# Substitutions in a minibinder against a bacterial deazaflavin-dependent oxidoreductase

The binder covers a surface rich in aromatic side chains and arginines on a bacterial deazaflavin-dependent oxidoreductase of the nitroreductase family. The binder itself has 68 residues in four helices.

Target sequence: MANPFAGSRFYARMGNVFMQPMWSVLHPPVGFAILTTRGRKSGQPRRQNVRAIREDERVVVVAMMGERAQWLKNARAHPEVTLKLHDGTYRGVAHEVTEPDERAWAETLYVETVVRNDYFDYASYEWAFPGRRAIIQAHRRWFDEGSPVVVEIGSMPEE

Starting binder sequence: DEEEEKKRRAIAIMLAGFYVANEADDEFFELDDEAQKEIFEKLVDYFSDFLEKEGPEVFEALVKLFFG

Predicted structure:
């Protein structure tokens, strides 16, 4: 186990911590994405950082503001969206989760998947010490109180 | 003051979360929650102390970034 408090090497890594948040937004880590929807009134692209858990060609995203989320309203009007994932950018088609079997699948995937960046994401939203159980409990709360969406993507990112 | 300390701790927690997400080795993620919490608390203490003593300009910049 590496000692996070080892000497000057730890201070050098501190510099990376301060610079990396901006890079993470531009290049999403595993389990996160930049979602682009088309503005329903303006027609302009609208970008949102989202937690995005993929299984095969389906990606689960939650509109945490629920019915008030502007990107959800945009996706209803124009369901063709773009997801920038860690391995490339995908075009996709969004739909809200209404069928019970799909909801059960999406809930299990979204809630029970824990990726490394969830420790940062949880800390940022909850201002509390992350743990695996705490993260899962938060994801369940976010899923239950929000509006789950599935984005169906192609098997290959666009160029 | 009390509001500044709350913001410092919140920022320290976020920095610790970022450090864990990006710099922790794989062994950390196999620990139980209690062991993870113990390590996380030490990271939060480290970042909080840094923001207070060695990086007050960094703290002020992060307050503006995260809290407006």
């Amino acid at each position: 186990m590496a000692n996070p408090f080892a000497g000057s090497r730890f201070y050098a890594r501190m510099g990376n911590v301060f610079m990396q948040p901006m890079w993470s937004v531009l290049h999403p880590p595993v389990g996160f994405a930049i979602l682009t929807t088309r503005g329903r009134k303006s027609g302009q692209p609208r970008r949102q950082n989202v937690r995005a858990i993929r299984e095969d060609e389906r990606v689960v995203v939650v509109a945490m503001m629920g019915e008030r989320a502007q990107w959800l309203k945009n996706a209803r009007a124009h369901p063709e969206v773009t997801l920038k994932l860690h391995d490339g950018t995908y075009r996709g088609v969004a739909h809200e989760v209404t069928e019970p079997d799909e909801r059960a699948w999406a809930e299990t995937l979204y809630v029970e998947t824990v990726v490394r960046n969830d420790y940062f994401d949880y800390a940022s939203y909850e201002w509390a010490f992350p743990g695996r159980r705490a993260i899962i409990q938060a994801h369940r709360r976010w899923f239950d109180e929000g509006s789950p969406v599935v984005v169906e993507i192609g098997s290959m990112p666009e160029e | 003051d009390e509001e500044e300390e709350k913001k410092r701790r919140a920022i320290a927690i976020m920095l610790a979360g970022f450090y864990v997400a990006n710099e922790a080795d794989d062994e950390f993620f196999e620990l139980d929650d209690e062991a993870q919490k113990e390590i996380f608390e030490k990271l939060v203490d480290y970042f909080s102390d840094f923001l207070e003593k060695e990086g007050p300009e960094v703290f002020e910049a992060l307050v503006k970034l995260f809290f407006g």

The covered surface includes the target's N-terminal region, with helical residues R13, M14, V17 and F18, and a later helix bearing R116, Y119 and F120. It continues along the target loop from W127 to G131 and onto R132 and R133.

All structures and outcomes here are computed predictions, not measurements. Each mutant is compared with its parent, the best design up to that point, and every substitution is in the binder.

## 1. Positions 9 and 21

Changing R to N at position 9 and A to Y at position 21, both in helix 1, is predicted to be deleterious. Y21 keeps the backbone hydrogen bond to target R116 and meets target P29 and N117, while N9 only grazes the target. The binder shifts, and its L15 and F18 lose hydrophobic contacts, perhaps to accommodate the larger ring. The parent is kept.

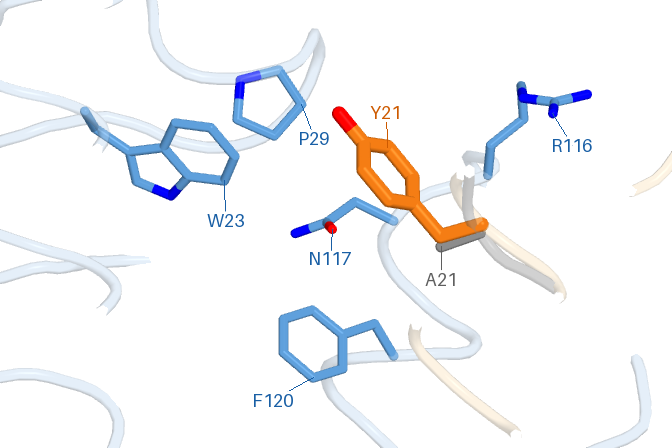
A to Y at position 21 near target P29, R116 and N117, with the old binder overlaid on the new pose (old side chain gray, new orange, target blue). These views use one predicted model apiece and draw its polar contacts as dashes; the discussion ignores those that don't recur across predictions.

## 2. Position 40

With F to V at position 40, the modelled interface deteriorates. Both side chains reach from helix 3 to target F129 and P130, but valine offers less surface and probably supports this loop less well. Binder D33 also loses its hydrogen bond to the target R132 backbone. F40 stays.

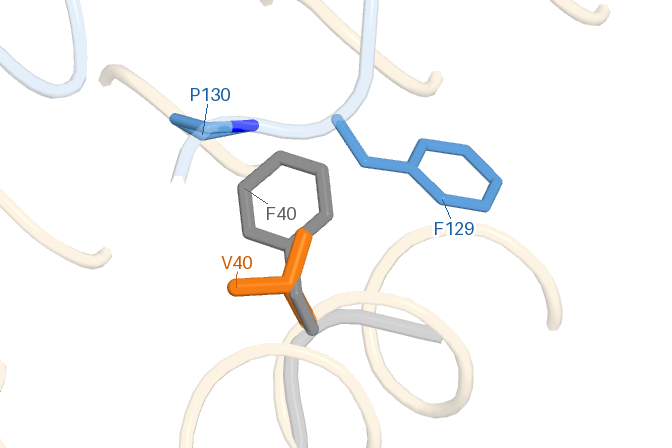
F to V at position 40 beside target F129 and P130, with the old binder overlaid on the new pose.

## 3. Positions 20, 23 and 28

Together, V to M at position 20, E to H at position 23 and F to N at position 28 are predicted to be severely harmful. In the parent, V20 and F28 lie against target Y119, and E23 forms a salt bridge with target R13. The mutant cannot be placed reliably, so the damage cannot be traced to one substitution. None is retained.

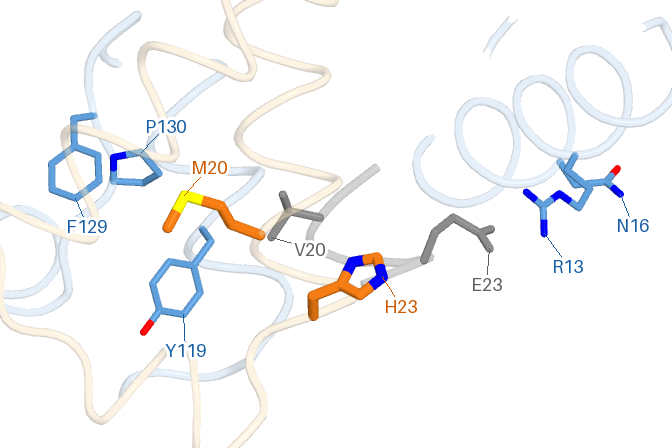
V to M at position 20 and E to H at position 23, with target R13, N16 and Y119.

## 4. Position 33

The substitution of D to E at position 33 is predicted to be beneficial and gives the new parent. Like aspartate, this helix 3 glutamate touches target G131 and hydrogen-bonds to the backbone of target R132 and R133. Its extra methylene may ease that reach. The contacts alone do not explain the gain, since the salt bridge to R133 disappears, as do contacts of binder F28 and Q36 with target Y119.

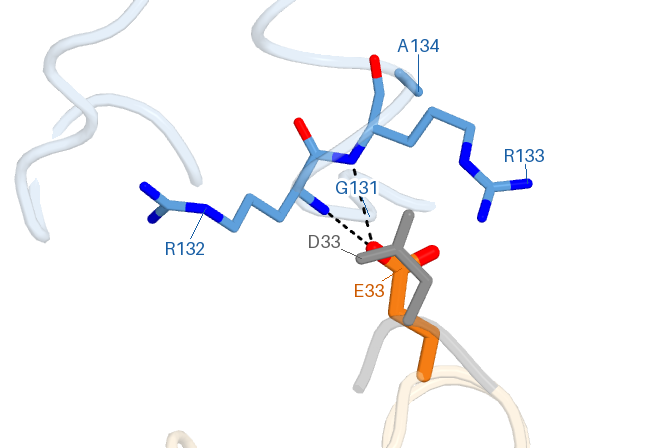
D to E at position 33 beside target G131, R132 and R133.

## 5. Position 10

Changing A to K at position 10 is predicted to be neutral. Either helix 1 residue rests against target W127, and the aliphatic stem of lysine may simply stand in for the alanine methyl group. The parent keeps A10.

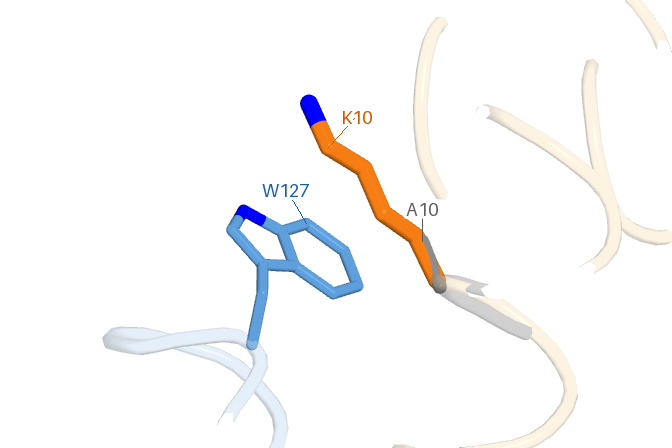
A to K at position 10 beside target W127.

## 6. Positions 21, 22 and 33

The modelled interface deteriorates sharply with A to N at position 21, N to V at position 22 and E to Q at position 33. The parent bonds to target R116 through the A21 backbone and to the backbone of target R132 and R133 through E33, while N22 contributes little contact. Removing the carboxylate could matter, but the mutant has no dependable pose from which to judge. It is discarded.

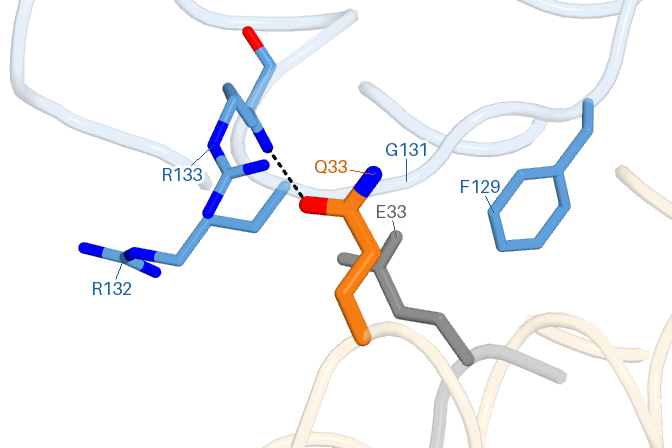
E to Q at position 33, with target G131, R132 and R133.

## 7. Positions 39 and 42

In helix 3, I to F at position 39 with K to D at position 42 is predicted to be harmful. F39 reaches target P4, where isoleucine makes no stable contact, but D42 only brushes the target F5 ring that lysine lies against. A short carboxylate may be a poor partner for that ring, although the pair is not separated. The parent stands.

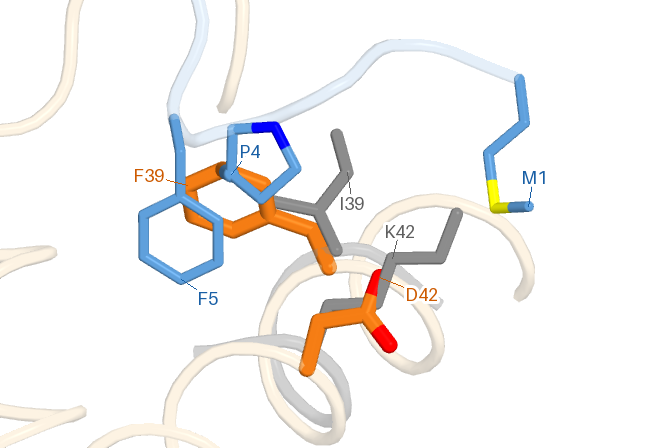
I to F at position 39 and K to D at position 42 near target M1, P4 and F5.

## 8. Positions 10 and 37

Combining A to K at position 10 with K to Q at position 37 is predicted to be harmless, though no better. K10 again meets target W127, and Q37 replaces lysine against target F129, suggesting that this helix 3 contact needs no positive charge. Neither is carried forward.

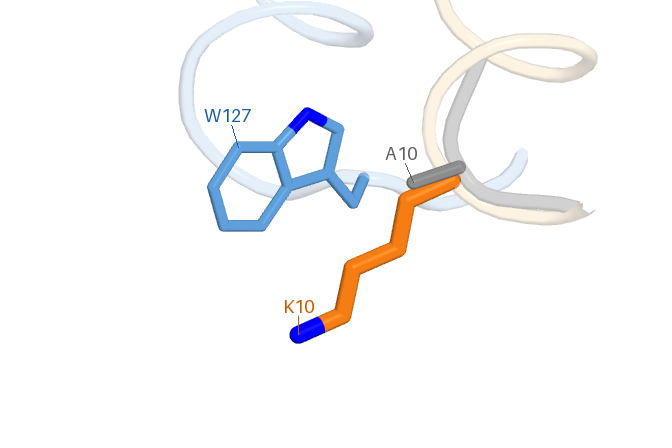
A to K at position 10 next to target W127.

## 9. Positions 24 and 62

With A to M at position 24 and L to F at position 62, the modelled interface improves. Loop residue M24 preserves the backbone hydrogen bond to target R116 and adds contact with target M1. In helix 4, F62 meets target F18, where the parent's leucine has no lasting contact, and binder D25 gains a salt bridge to target R9. Either added nonpolar surface could contribute, and both enter the parent.

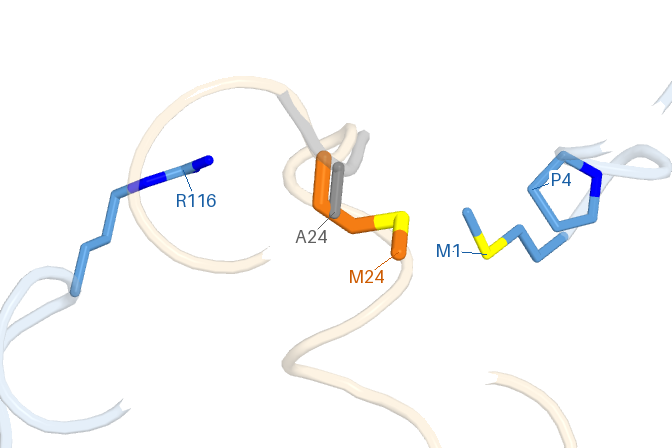
A to M at position 24 near target M1, P4 and R116.

## 10. Positions 23, 36 and 37

The set of E to D at position 23, Q to R at position 36 and K to A at position 37 is predicted to be strongly deleterious. D23 forms a salt bridge with target R13 but loses glutamate's hydrogen bond to target N16, and binder Y19 leaves target R13 and V17. R36 and A37 still touch target F129. The shorter acid may unsettle helix 1, but its effect is not isolated. The parent is unchanged.

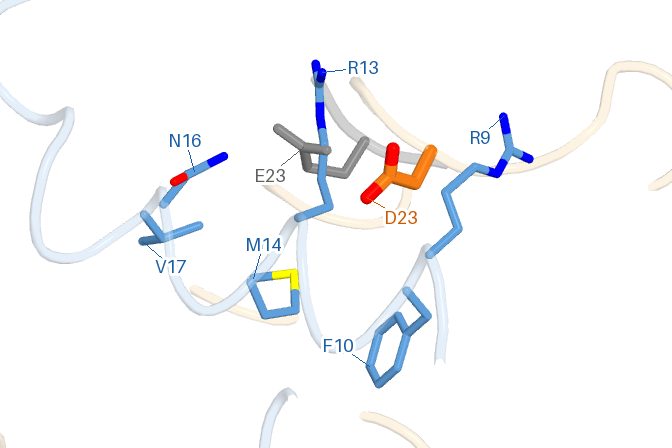
E to D at position 23 near target R13, N16 and V17.

## 11. Position 23

On its own, E to K at position 23 is predicted to be deleterious. The parent's contacts from this position to target R13 and N16 vanish, leaving a glancing approach to target R116, and binder L15 and Y19 lose packing. A positive charge is plausibly unwelcome near these arginines. The parent keeps E23.

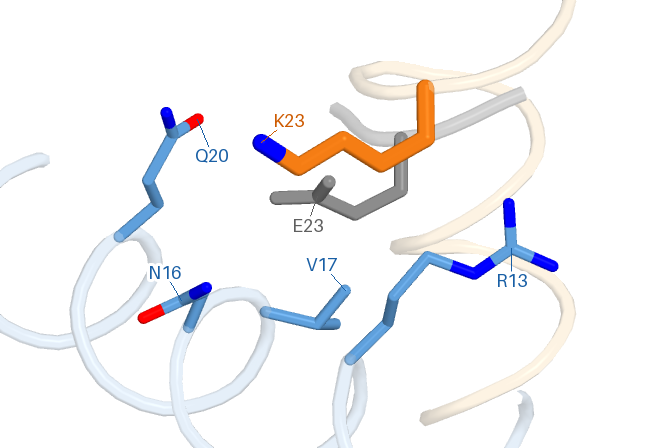
E to K at position 23, with target R13, N16, V17 and Q20.

## 12. Position 24

A large deterioration of the modelled interface follows M to F at position 24. The backbone hydrogen bond to target R116 survives, but the side chain trades target M1 for P4, and binder V20 loses its own backbone bond to R116. A rigid ring may fit this loop less readily than flexible methionine or small alanine. M24 is retained.

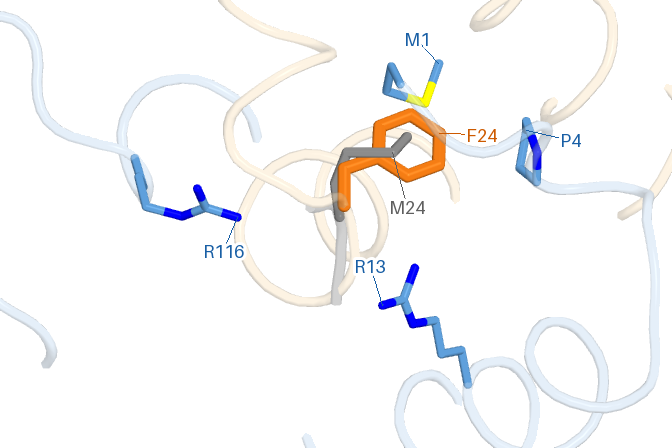
M to F at position 24 near target M1, P4 and R116.

## 13. Positions 10, 23 and 33

A mutant carrying A to H at position 10, E to Y at position 23 and E to W at position 33 is predicted to be harmful. H10 stays against target W127, while Y23 keeps contact with target R13 and N16 and hydrogen-bonds to target Q20. W33 touches target F129 but gives up the backbone bonds to target R132 and R133, and the R133 salt bridge present in this parent. That loss is a likely, though unisolated, cause. The mutant is set aside.

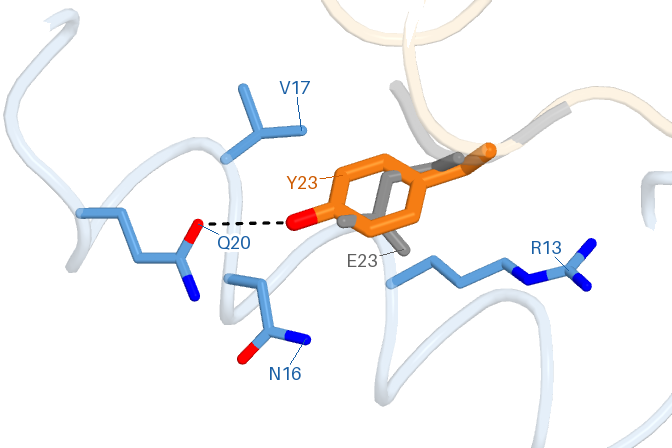
E to Y at position 23 beside target R13, N16, V17 and Q20.

## 14. Positions 23, 55 and 65

Introducing E to Y at position 23, G to A at position 55 and L to I at position 65 is predicted to be helpful, and the mutant becomes the parent. The binder settles differently. Y23 leaves target R13 and N16 and scarcely reaches the target, while loop position 55 remains out of contact.

Unlike the leucine it replaces, I65 in helix 4 engages target V17 and F18, with a backbone hydrogen bond to target R13. Binder M14 gains contact with target F10, M14 and F120, while binder L15 and F18 leave target V17. This hydrophobic repacking may explain the gain, but no single substitution can be credited.

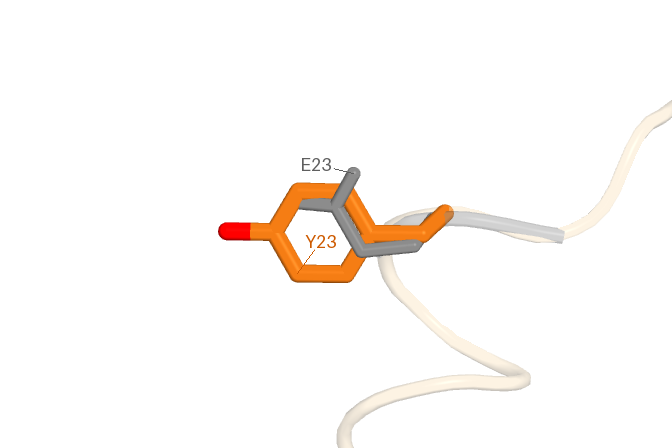
E to Y at position 23, with the old binder overlaid on the new pose and no target residue near enough to draw.

## 15. Position 26

Replacing D to V at position 26 is predicted to be neutral. Helix 2 loses its salt bridge to target R116, and binder V20 loses its backbone bond to the same arginine. The contacts do not explain why this costs so little. D26 remains in the parent.

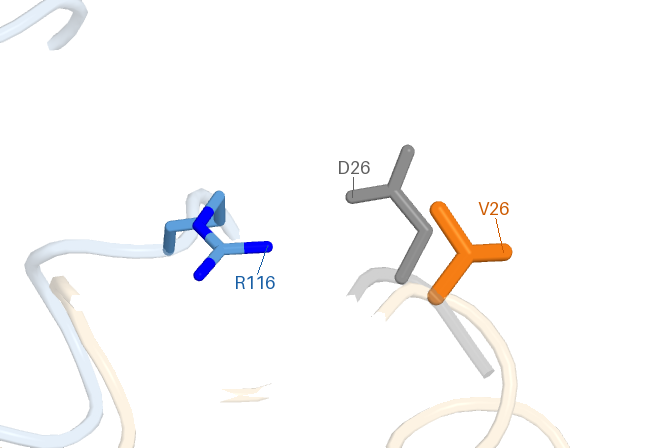
D to V at position 26, with target R116.

## 16. Position 14

The substitution of M to L at position 14 is predicted to be highly deleterious. Methionine in helix 1 nestles among target F10, M14 and F120, whereas leucine meets target S124 instead. The pose moves, and binder I65 loses its contacts with target R13 and F18. The longer, unbranched side chain probably fits this hydrophobic cluster better, and it is kept.

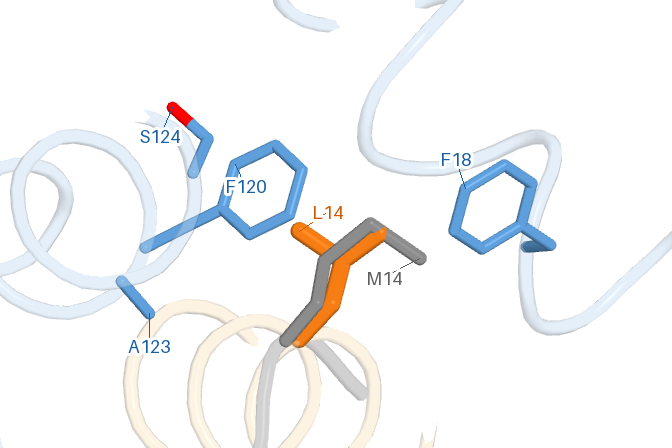
M to L at position 14 with target F18, F120, A123 and S124, the old binder overlaid on the new pose.

## What the target wants from a binder

The best design is mutant 14, which carries Y23, M24, E33, A55, F62 and I65. Its interface is confidently modelled and predicted to be far better than the starting one.

Final binder sequence: DEEEEKKRRAIAIMLAGFYVANYMDDEFFELDEEAQKEIFEKLVDYFSDFLEKEAPEVFEAFVKIFFG

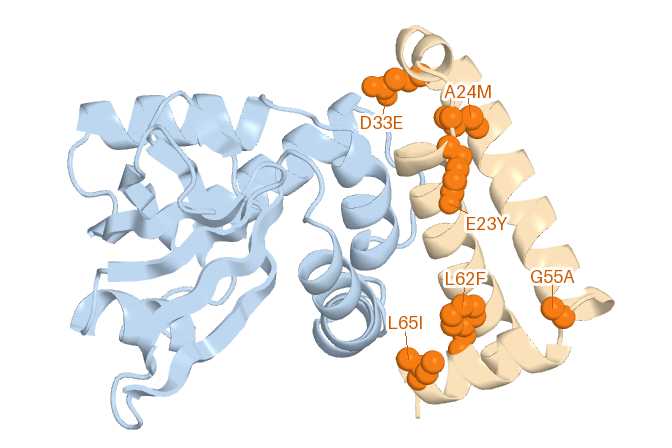
The final complex, with the target pale blue, the binder pale orange and side chains that differ from the start as orange spheres.

The predictions favor hydrophobic coverage of the target's aromatic residues. Single substitutions support a flexible methionine at binder position 14, against target F10, M14 and F120, and phenylalanine at position 40, against target F129 and P130. Binder F62, I65, F66 and F67 together cover target F10, V17, F18 and W127, although their individual contributions are untested.

The favored polar contacts largely involve backbone. Glutamate at binder position 33 bonds to the main chain of target R132 and R133, while the backbone at binder positions 20, 21 and 24 holds target R116. The salt bridge from binder D26 appears dispensable, and binder positions 10 and 37 tolerate lysine and glutamine, respectively.

The predictions disfavor leucine at binder position 14, lysine at 23, phenylalanine at 24 and valine at 40. Enlarging A21 or removing the acid at position 33 also fares poorly, though only in combination with other substitutions.